Nanobody substitutions against a DUF971 domain-containing protein

The target, a DUF971 domain-containing protein from Myxococcia (possibly a single domain of it): MRKDEGQLPSKIEQRDARTLSIIWADGIESLIDVRALRLACGCANCVDEWSGDALLAPHSVPSDIAPVGIQSVGRYAIQIDWSDGHSTGIYPFERLRKLADDGLLEAQATKTDGLTNGAS

The starting binder, a 124-residue nanobody: QVKLEESGGGLVQAGGSLRLSCAASERLSDDYAMAWFRQAPGAEREFVAVIWGRFNIIYYADSVKGRFTISRDNAKVTVYLQMNNLKREDTAVYFCAVTESNGRTPSPENFDYWGQGTQVTVSS

Predicted starting complex, target first:
């Protein structure tokens, strides 16, 4: 273990059907929604390599999407085989940590703003 | 040549718990995957759980999520499977397996070394 804290995972575990847990070397835990992770795939089938625009339609990803295989790629990434048959996504740890820290890998919540029928 | 020795199997009532252990005969690098598979009578061997590589990547078959926990002790070169809330359908021979290969899904053909298996029998 090294001085480059927070850069590498110490444990990556499927916590439940929707949650992947990453414990980082700095001791922080990221709880990652697996559907959010699938939607964040950066491969050429999911993101236009020239424009950076999303090619993956959110409604095409099932609500019950799940990882069916997870493998390391070198020392810096994981590759995930998904239950929808998609397997080309590679997730560098640096990117995973940034997305998680920015709140971009959390489950979508349906939320009303506290408004009543009379307000909206 | 890696030899694997499983222990901890036995007869248990439904709802009970067992802890399986598998010790390797040789030191393994942190890059090895260690996994549990099981085979019920008349069925194909199926994946149960894996702990993979230096980042301790852990995942489970859908049928055991929330009930089974894999862990390992690198100093003892030993993998464990804690099995809670056992059901009759968990009855099987449980096999420990190791692969040196990275980048494959956890299916039986991707594992290089196998233990002899330990019987788990769940009675009603």
């Amino acid at each position: 273990m090294r001085k480059d804290e927070g850069q590498l995972p110490s444990k990556i575990e499927q916590r439940d059907a929707r949650t992947l847990s990453i414990i980082w070397a700095d001791g922080i835990e990221s709880l990652i929604d697996v559907r959010a992770l699938r939607l964040a795939c950066g491969c050429a089938n999911c993101v236009d390599e020239w424009s950076g625009d999303a090619l993956l339609a959110p409604h095409s990803v099932p609500s019950d999407i799940a990882p069916v295989g997870i493998q390391s790629v070198g020392r810096y990434a994981i590759q995930i085989d998904w239950s929808d048959g998609h397997s080309t996504g590679i997730y560098p740890f640096e990117r995973l940590r940034k997305l998680a820290d920015d709140g971009l890998l959390e489950a979508q919540a349906t939320k009303t703003d506290g408004l009543t029928n009379g307000a909206s | 040549q890696v030899k694997l020795e499983e222990s901890g199997g036995g007869l248990v009532q439904a709802g009970g718990s067992l802890r399986l252990s598998c010790a390797a005969s040789e030191r393994l690098s942190d890059d090895y995957a260690m996994a549990w598979f099981r085979q019920a009578p008349g069925a194909e061997r199926e994946f149960v759980a894996v702990i993979w590589g230096r980042f301790n990547i852990i995942y489970y078959a859908d049928s055991v999520k929330g009930r089974f926990t894999i862990s390992r002790d690198n100093a003892k070169v030993t993998v464990y499977l804690q099995m809670n809330n056992l059901k009759r359908e968990d009855t099987a021979v449980y096999f420990c397996a190791v692969t040196e290969s990275n980048g494959r899904t956890p299916s039986p053909e991707n594992f290089d070394y196998w233990g002899q298996g330990t019987q788990v029998t769940v009675s009603s």

The site centred on the target strands spanning Ser10 to Gln14 and Val68 to Ser72, with Pro9, Arg75, Asp81 and Phe93 nearby. Residues are numbered sequentially along each chain, not by an antibody scheme. All structures here were generated by a model, and all effects on binding were predicted from them rather than measured.

The nanobody began by binding mainly through its CDR2 loop. Its Phe55, Asn56 and Ile58 made backbone hydrogen bonds to the first of those strands, while its Ile57 and Tyr59 packed against the second. Framework Tyr60 hydrogen-bonded to target Glu13, and CDR3 Asn102 to target Ser72. Each mutant was built on and compared with the reference, meaning the best design so far.

1. I57M was set against the reference, and the predicted advantage went to the reference. Methionine packed against target Ile12 and Ile70 as isoleucine had, but binder Phe55 lost its backbone hydrogen bond to Ile12, and binder Trp52 gained a bond to the Ile70 backbone. The longer, more flexible side chain may have held CDR2 less precisely than branched isoleucine.

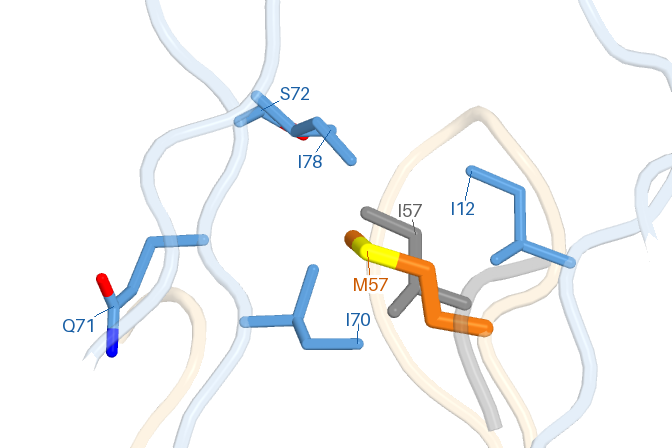
I57M beside target Ile12 and Ile70, with the old side chain in gray, the new one in orange and target residues in blue. In every panel, a dashed line is a polar contact in that particular model; some don't hold up in repeat predictions, and the text doesn't count them.

2. I57W was predicted to weaken binding greatly. The model could not place this mutant with confidence, so there were no new contacts to inspect. Tryptophan is hydrophobic too, but its rigid double ring was probably too large for the space at target Ile12 and Ile70.

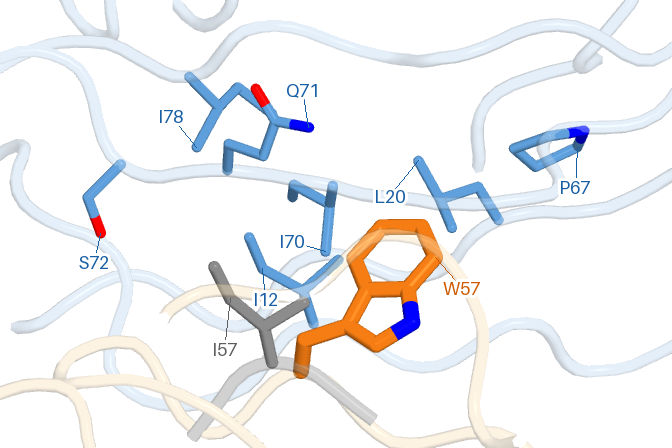
I57W near target Ile12, Leu20, Ile70 and Ile78.

3. For I57K/N102L, predicted affinity was far lower than for the reference. No reliable binding geometry emerged. Lysine brought a charge to a position that had faced hydrophobic target residues, and leucine could not reproduce the side-chain hydrogen bonding of binder Asn102 at target Ser72. Either could have been responsible.

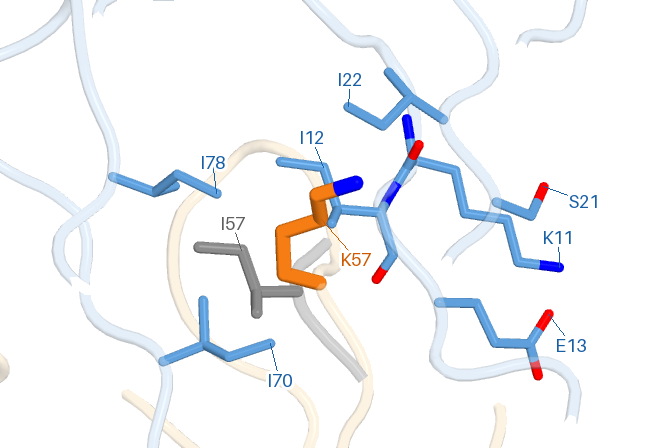
I57K laid onto the earlier design's pose, near target Ile12, Ile22 and Ile70.

4. R54L against the reference was a predicted tie. Binder Arg54, in CDR2, had sat close to the like charge of target Arg75, whereas leucine packed against that residue. Removing a repulsion looks attractive, but it brought no clear benefit here, perhaps because water already screened the charges. The reference stayed as it was.

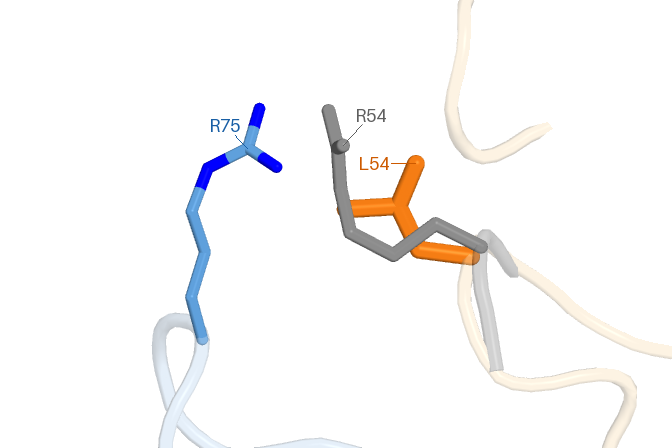
R54L next to target Arg75.

5. G53S/R54L/G103I was predicted to strengthen binding, and it became the reference. Binder position 53 made no steady contact before or after, Leu54 only brushed target Ser72 and Arg75, and the new CDR3 Ile103 grazed target Gln71. In the framework, Tyr60 gained packing on target Gln14, and Lys65 on target Asp16. Since R54L alone had tied, replacing the glycines may have helped by stiffening the loops, though no single substitution could be credited.

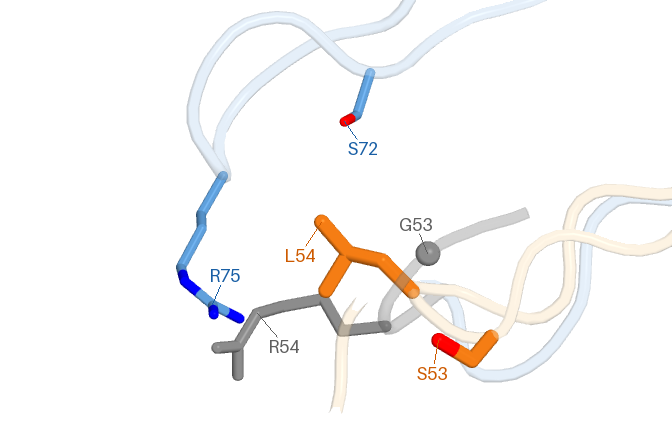
R54L and G53S with target Ser72 and Arg75.

6. With S101R/T105V, predicted affinity was higher, and both substitutions were carried forward. CDR3 position 101 had no lasting target contact as serine or arginine. Binder Thr105 had only skimmed target Asp81, but valine packed against Asp81 and Val68, and binder Tyr59 also reached target Gln14. Valine has threonine's shape with a methyl in place of the hydroxyl, which plausibly suited Val68, although an indirect effect of Arg101 remained possible.

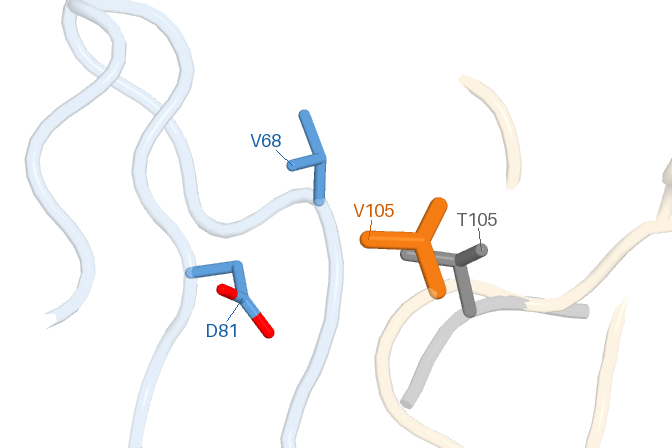
T105V with target Val68 and Asp81.

7. In the comparison of L54I/F55G/N102D with the reference, the prediction favored the reference by a wide margin. The mutant's placement was too uncertain to read. Binder Leu54 and Asn102 had by then been making only glancing contacts, whereas Phe55 had packed against target Pro9, Ser72, Arg75 and Phe93. Losing that ring was the likeliest cause, though it was not tested alone.

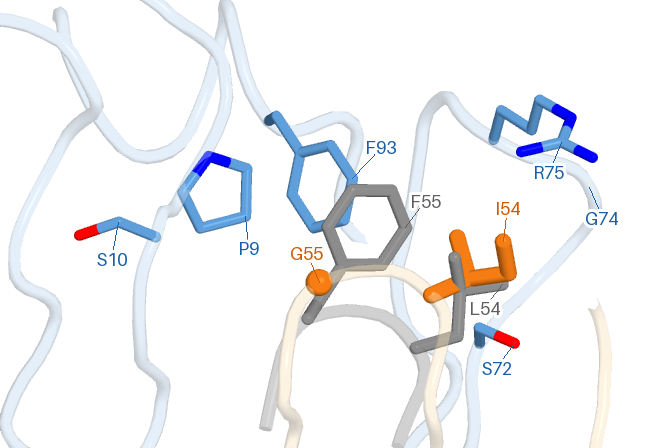
F55G and L54I near target Pro9, Ser72, Arg75 and Phe93.

8. Y59F weakened predicted binding. Binder Tyr59 had lain against target Gln14, Gly69 and Ile70, and without its hydroxyl the ring shifted to Pro67, Val68 and Gly69. Despite new packing by binder Trp52 and Phe55, backbone hydrogen bonds were lost from Phe55 to target Ile12 and from Ile58 to target Gln14. The hydroxyl may have kept the ring oriented so that CDR2 lay properly along the strand.

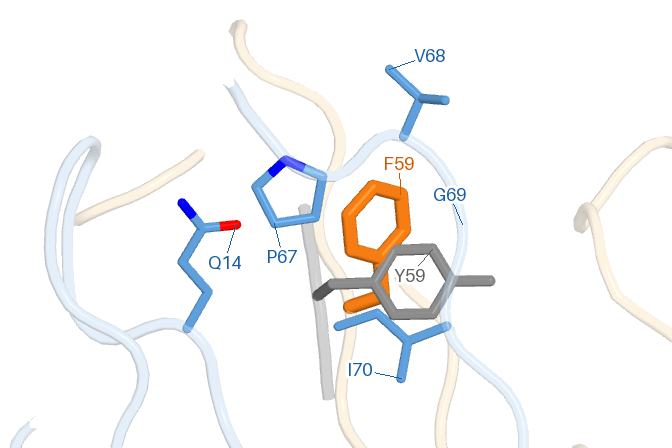
Y59F among target Gln14, Pro67, Val68, Gly69 and Ile70.

9. For I58V/V105T, computed affinity fell far below that of the reference. Binder Val58 kept isoleucine's backbone bonds to target Ile12 and Gln14 and its packing on Glu13. The return to Thr105 gave up target Val68 and left only a light touch on Asp81, while binder Tyr59 came away from Gln14. This fitted a preference for valine at 105, but new contacts also formed elsewhere, and the changes did not explain so large a drop.

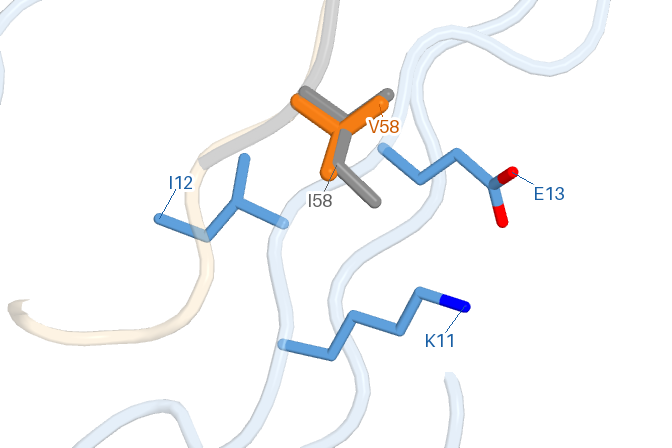
I58V beside target Lys11, Ile12 and Glu13.

10. L54N/F55N/N102S versus the reference gave a large predicted advantage to the reference. The model found no trustworthy arrangement for the pair. Small, polar asparagine at binder position 55 was probably a poor replacement for a ring resting on target Pro9 and Phe93, although the other substitutions may have contributed.

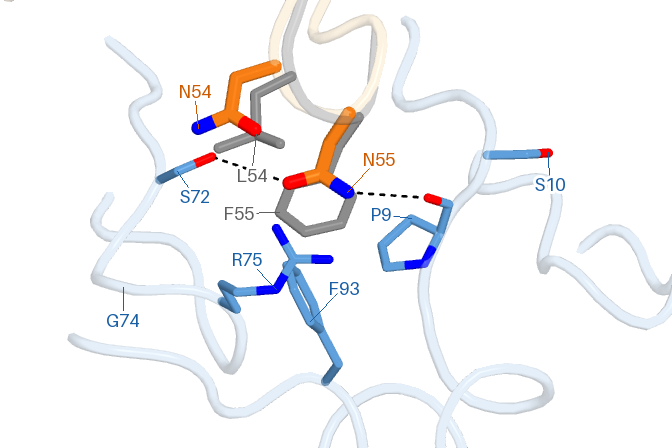
F55N and L54N near target Pro9, Ser72, Arg75 and Phe93.

11. I58D/Y59L/P106E was expected to weaken binding sharply. Binder Asp58 formed a salt bridge with target Lys11, but it also sat beside the like charge of Glu13 and lacked isoleucine's backbone bond to Gln14. Leu59 kept tyrosine's packing partners, and CDR3 position 106 stayed at the fringe, near target Val68. Binder Tyr60 lost its hydrogen bond to Glu13, and Phe55 its backbone bond to Ile12. Repulsion and disturbed strand pairing may have outweighed the salt bridge.

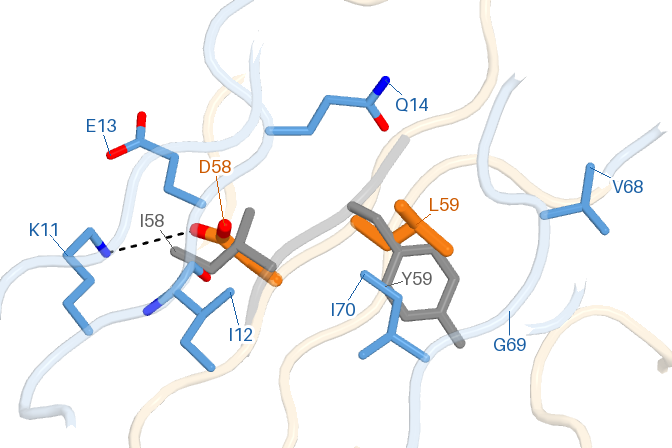
I58D and Y59L with target Lys11, Glu13, Gln14, Gly69 and Ile70.

12. With I57S, predicted affinity was much lower. In this reference, binder Ile57 packed against target Ile12, Ile70, Gln71 and Ser72, and the mutant could not be positioned reliably. Serine presumably left that largely hydrophobic space underfilled and offered it an unsuitable hydroxyl.

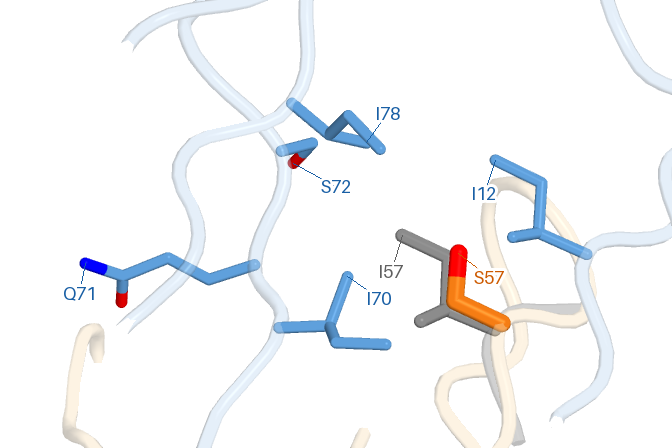
I57S laid onto the earlier design's pose, near target Ile12, Ile70, Gln71 and Ser72.

13. Between I57T and the reference, the predicted advantage lay heavily with the reference. The binding geometry was again uncertain. Threonine branches as isoleucine does but is shorter and polar, so branching alone seemed insufficient. Together with the methionine and tryptophan results, this suggested that target Ile12 and Ile70 needed a nonpolar partner of closely matched size and shape.

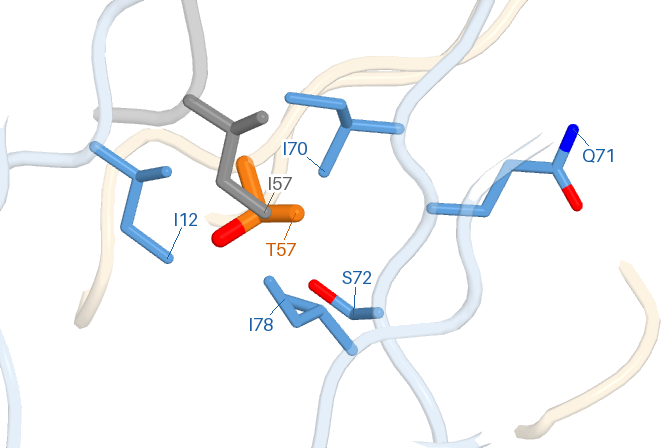
I57T near target Ile12, Ile70 and Ile78.

14. F55L was predicted to weaken binding. Leucine still reached target Phe93, but it lost the ring's packing on Pro9, Ser72 and Arg75 and the backbone bond to Ile12. New hydrogen bonds from binder Asp31 to target Ser72 and from binder Asn102 to target Gln71 apparently did not compensate. This single substitution suggested that the patch needed the breadth of a flat ring as well as hydrophobicity.

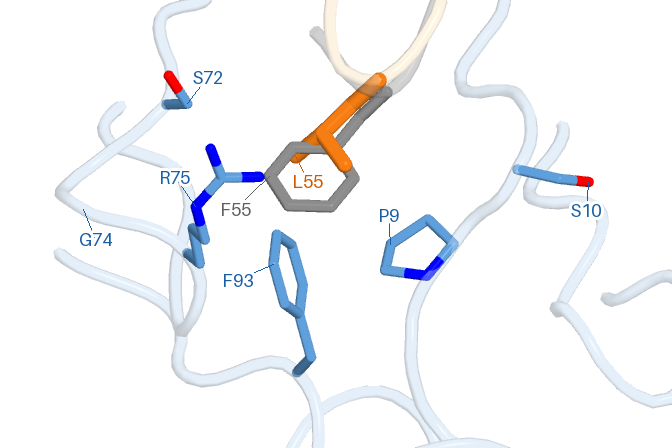
F55L with target Pro9, Ser72, Arg75 and Phe93.

15. For W52R, predicted affinity was higher, and the mutant became the reference. Binder Trp52, in CDR2, had only grazed target Ile70, and arginine made no steady target contact. The only other change was that binder Ile57 stopped packing on target Ser72, so the contacts did not account for the gain.

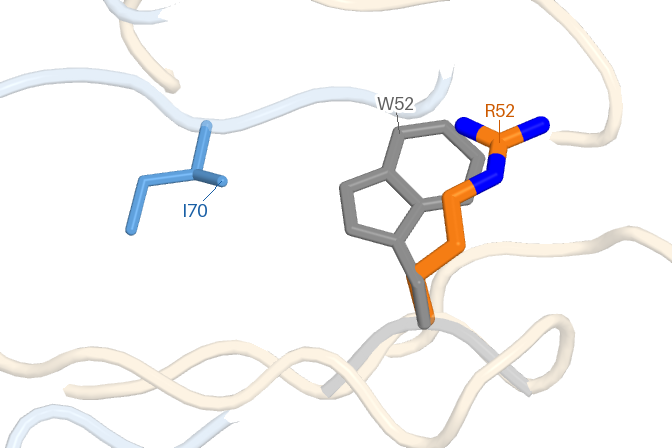
W52R with target Ile70.

16. I103R/V105S was weighed against the reference, and the prediction favored the reference. Binder position 103 merely brushed target Gln71 with either side chain. Ser105 lost valine's packing on target Val68 and Asp81, making only faint contact with Gln71. As with threonine, a polar residue at 105 seemed to leave Val68 uncovered, though Arg103 may have shared in the loss.

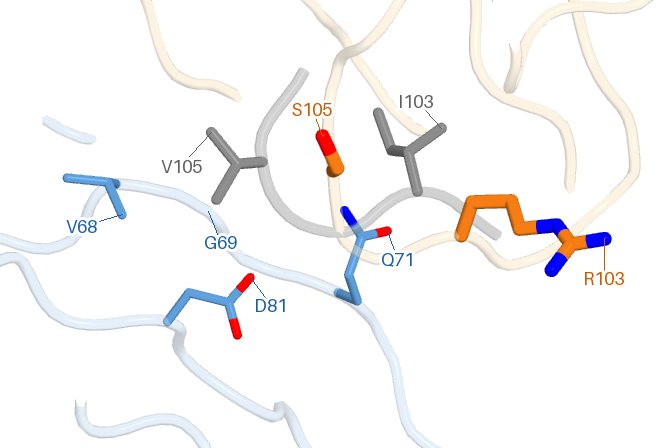
V105S and I103R near target Val68, Gln71 and Asp81.

17. D31L/F55N/R104L greatly weakened predicted binding. No dependable model of the complex resulted. Binder Asp31, in CDR1, had made no steady contact, but CDR3 Arg104 had packed on target Gln71 and Asp81, formed a salt bridge with Asp81 and hydrogen-bonded to the Ser87 backbone. Leucine could supply neither polar interaction, and the Phe55 ring was gone as well, so the cost could not be apportioned.

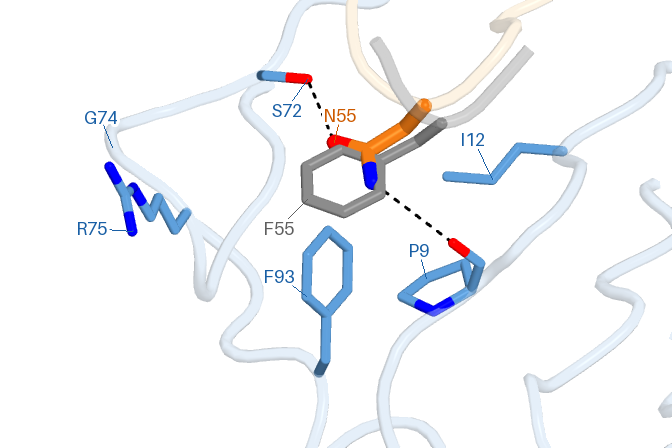
F55N near target Pro9, Ser72, Arg75 and Phe93.

18. With F55W/R104N, computed affinity was lower than for the reference. Binder Trp55 kept the backbone bond to target Ile12 and the packing on Pro9, Arg75 and Phe93, trading Ser72 for Leu8. Asn104 hydrogen-bonded to target Gln71 but lost arginine's hold on Asp81 and Ser87, and binder Val105 slipped off target Val68. The CDR3 losses looked the likelier cause, although tryptophan was never tried alone.

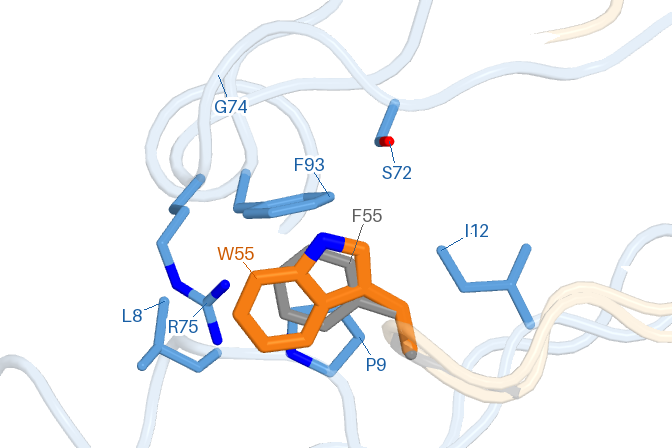
F55W with target Leu8, Pro9, Arg75 and Phe93.

The best design overall was mutant 15, which carried W52R/G53S/R54L/S101R/G103I/T105V. Its interface was modelled with confidence, and it was predicted to bind far better than the starting nanobody.

Its sequence: QVKLEESGGGLVQAGGSLRLSCAASERLSDDYAMAWFRQAPGAEREFVAVIRSLFNIIYYADSVKGRFTISRDNAKVTVYLQMNNLKREDTAVYFCAVTERNIRVPSPENFDYWGQGTQVTVSS

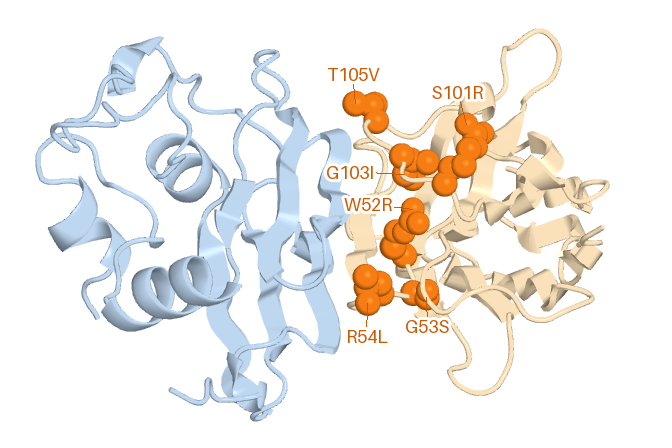
The whole final complex, with the target in pale blue, the binder in pale orange and the side chains that differ from the start as orange spheres.

For this target, the predictions favored a CDR2 that pairs its backbone with target Ser10 to Gln14 through binder positions 55, 56 and 58. They favored an aromatic ring at 55 over target Pro9, Arg75 and Phe93, isoleucine at 57 against Ile12 and Ile70, and tyrosine, hydroxyl included, at 59 beside Gly69 and Ile70. Binder Asn56, Ile58 and Tyr60 completed this part of the interface at target Lys11 and Glu13.

In CDR3, the predictions favored arginine at 104 facing target Asp81 and a small hydrophobic residue, valine, at 105 against Val68, although both preferences rested on combined substitutions. Predicted gains also came with changes at positions that made little contact, including arginine at 52, for reasons the models left unclear.

The predictions argued against bulkier, more flexible or polar residues at binder position 57, against giving up the ring at 55, and against phenylalanine at 59. Less directly, they argued against an acid at 58 beside target Glu13, a neutral residue at 104 and a polar one at 105. New side-chain contacts did not rescue mutants whose backbone pairing with the target strand had loosened.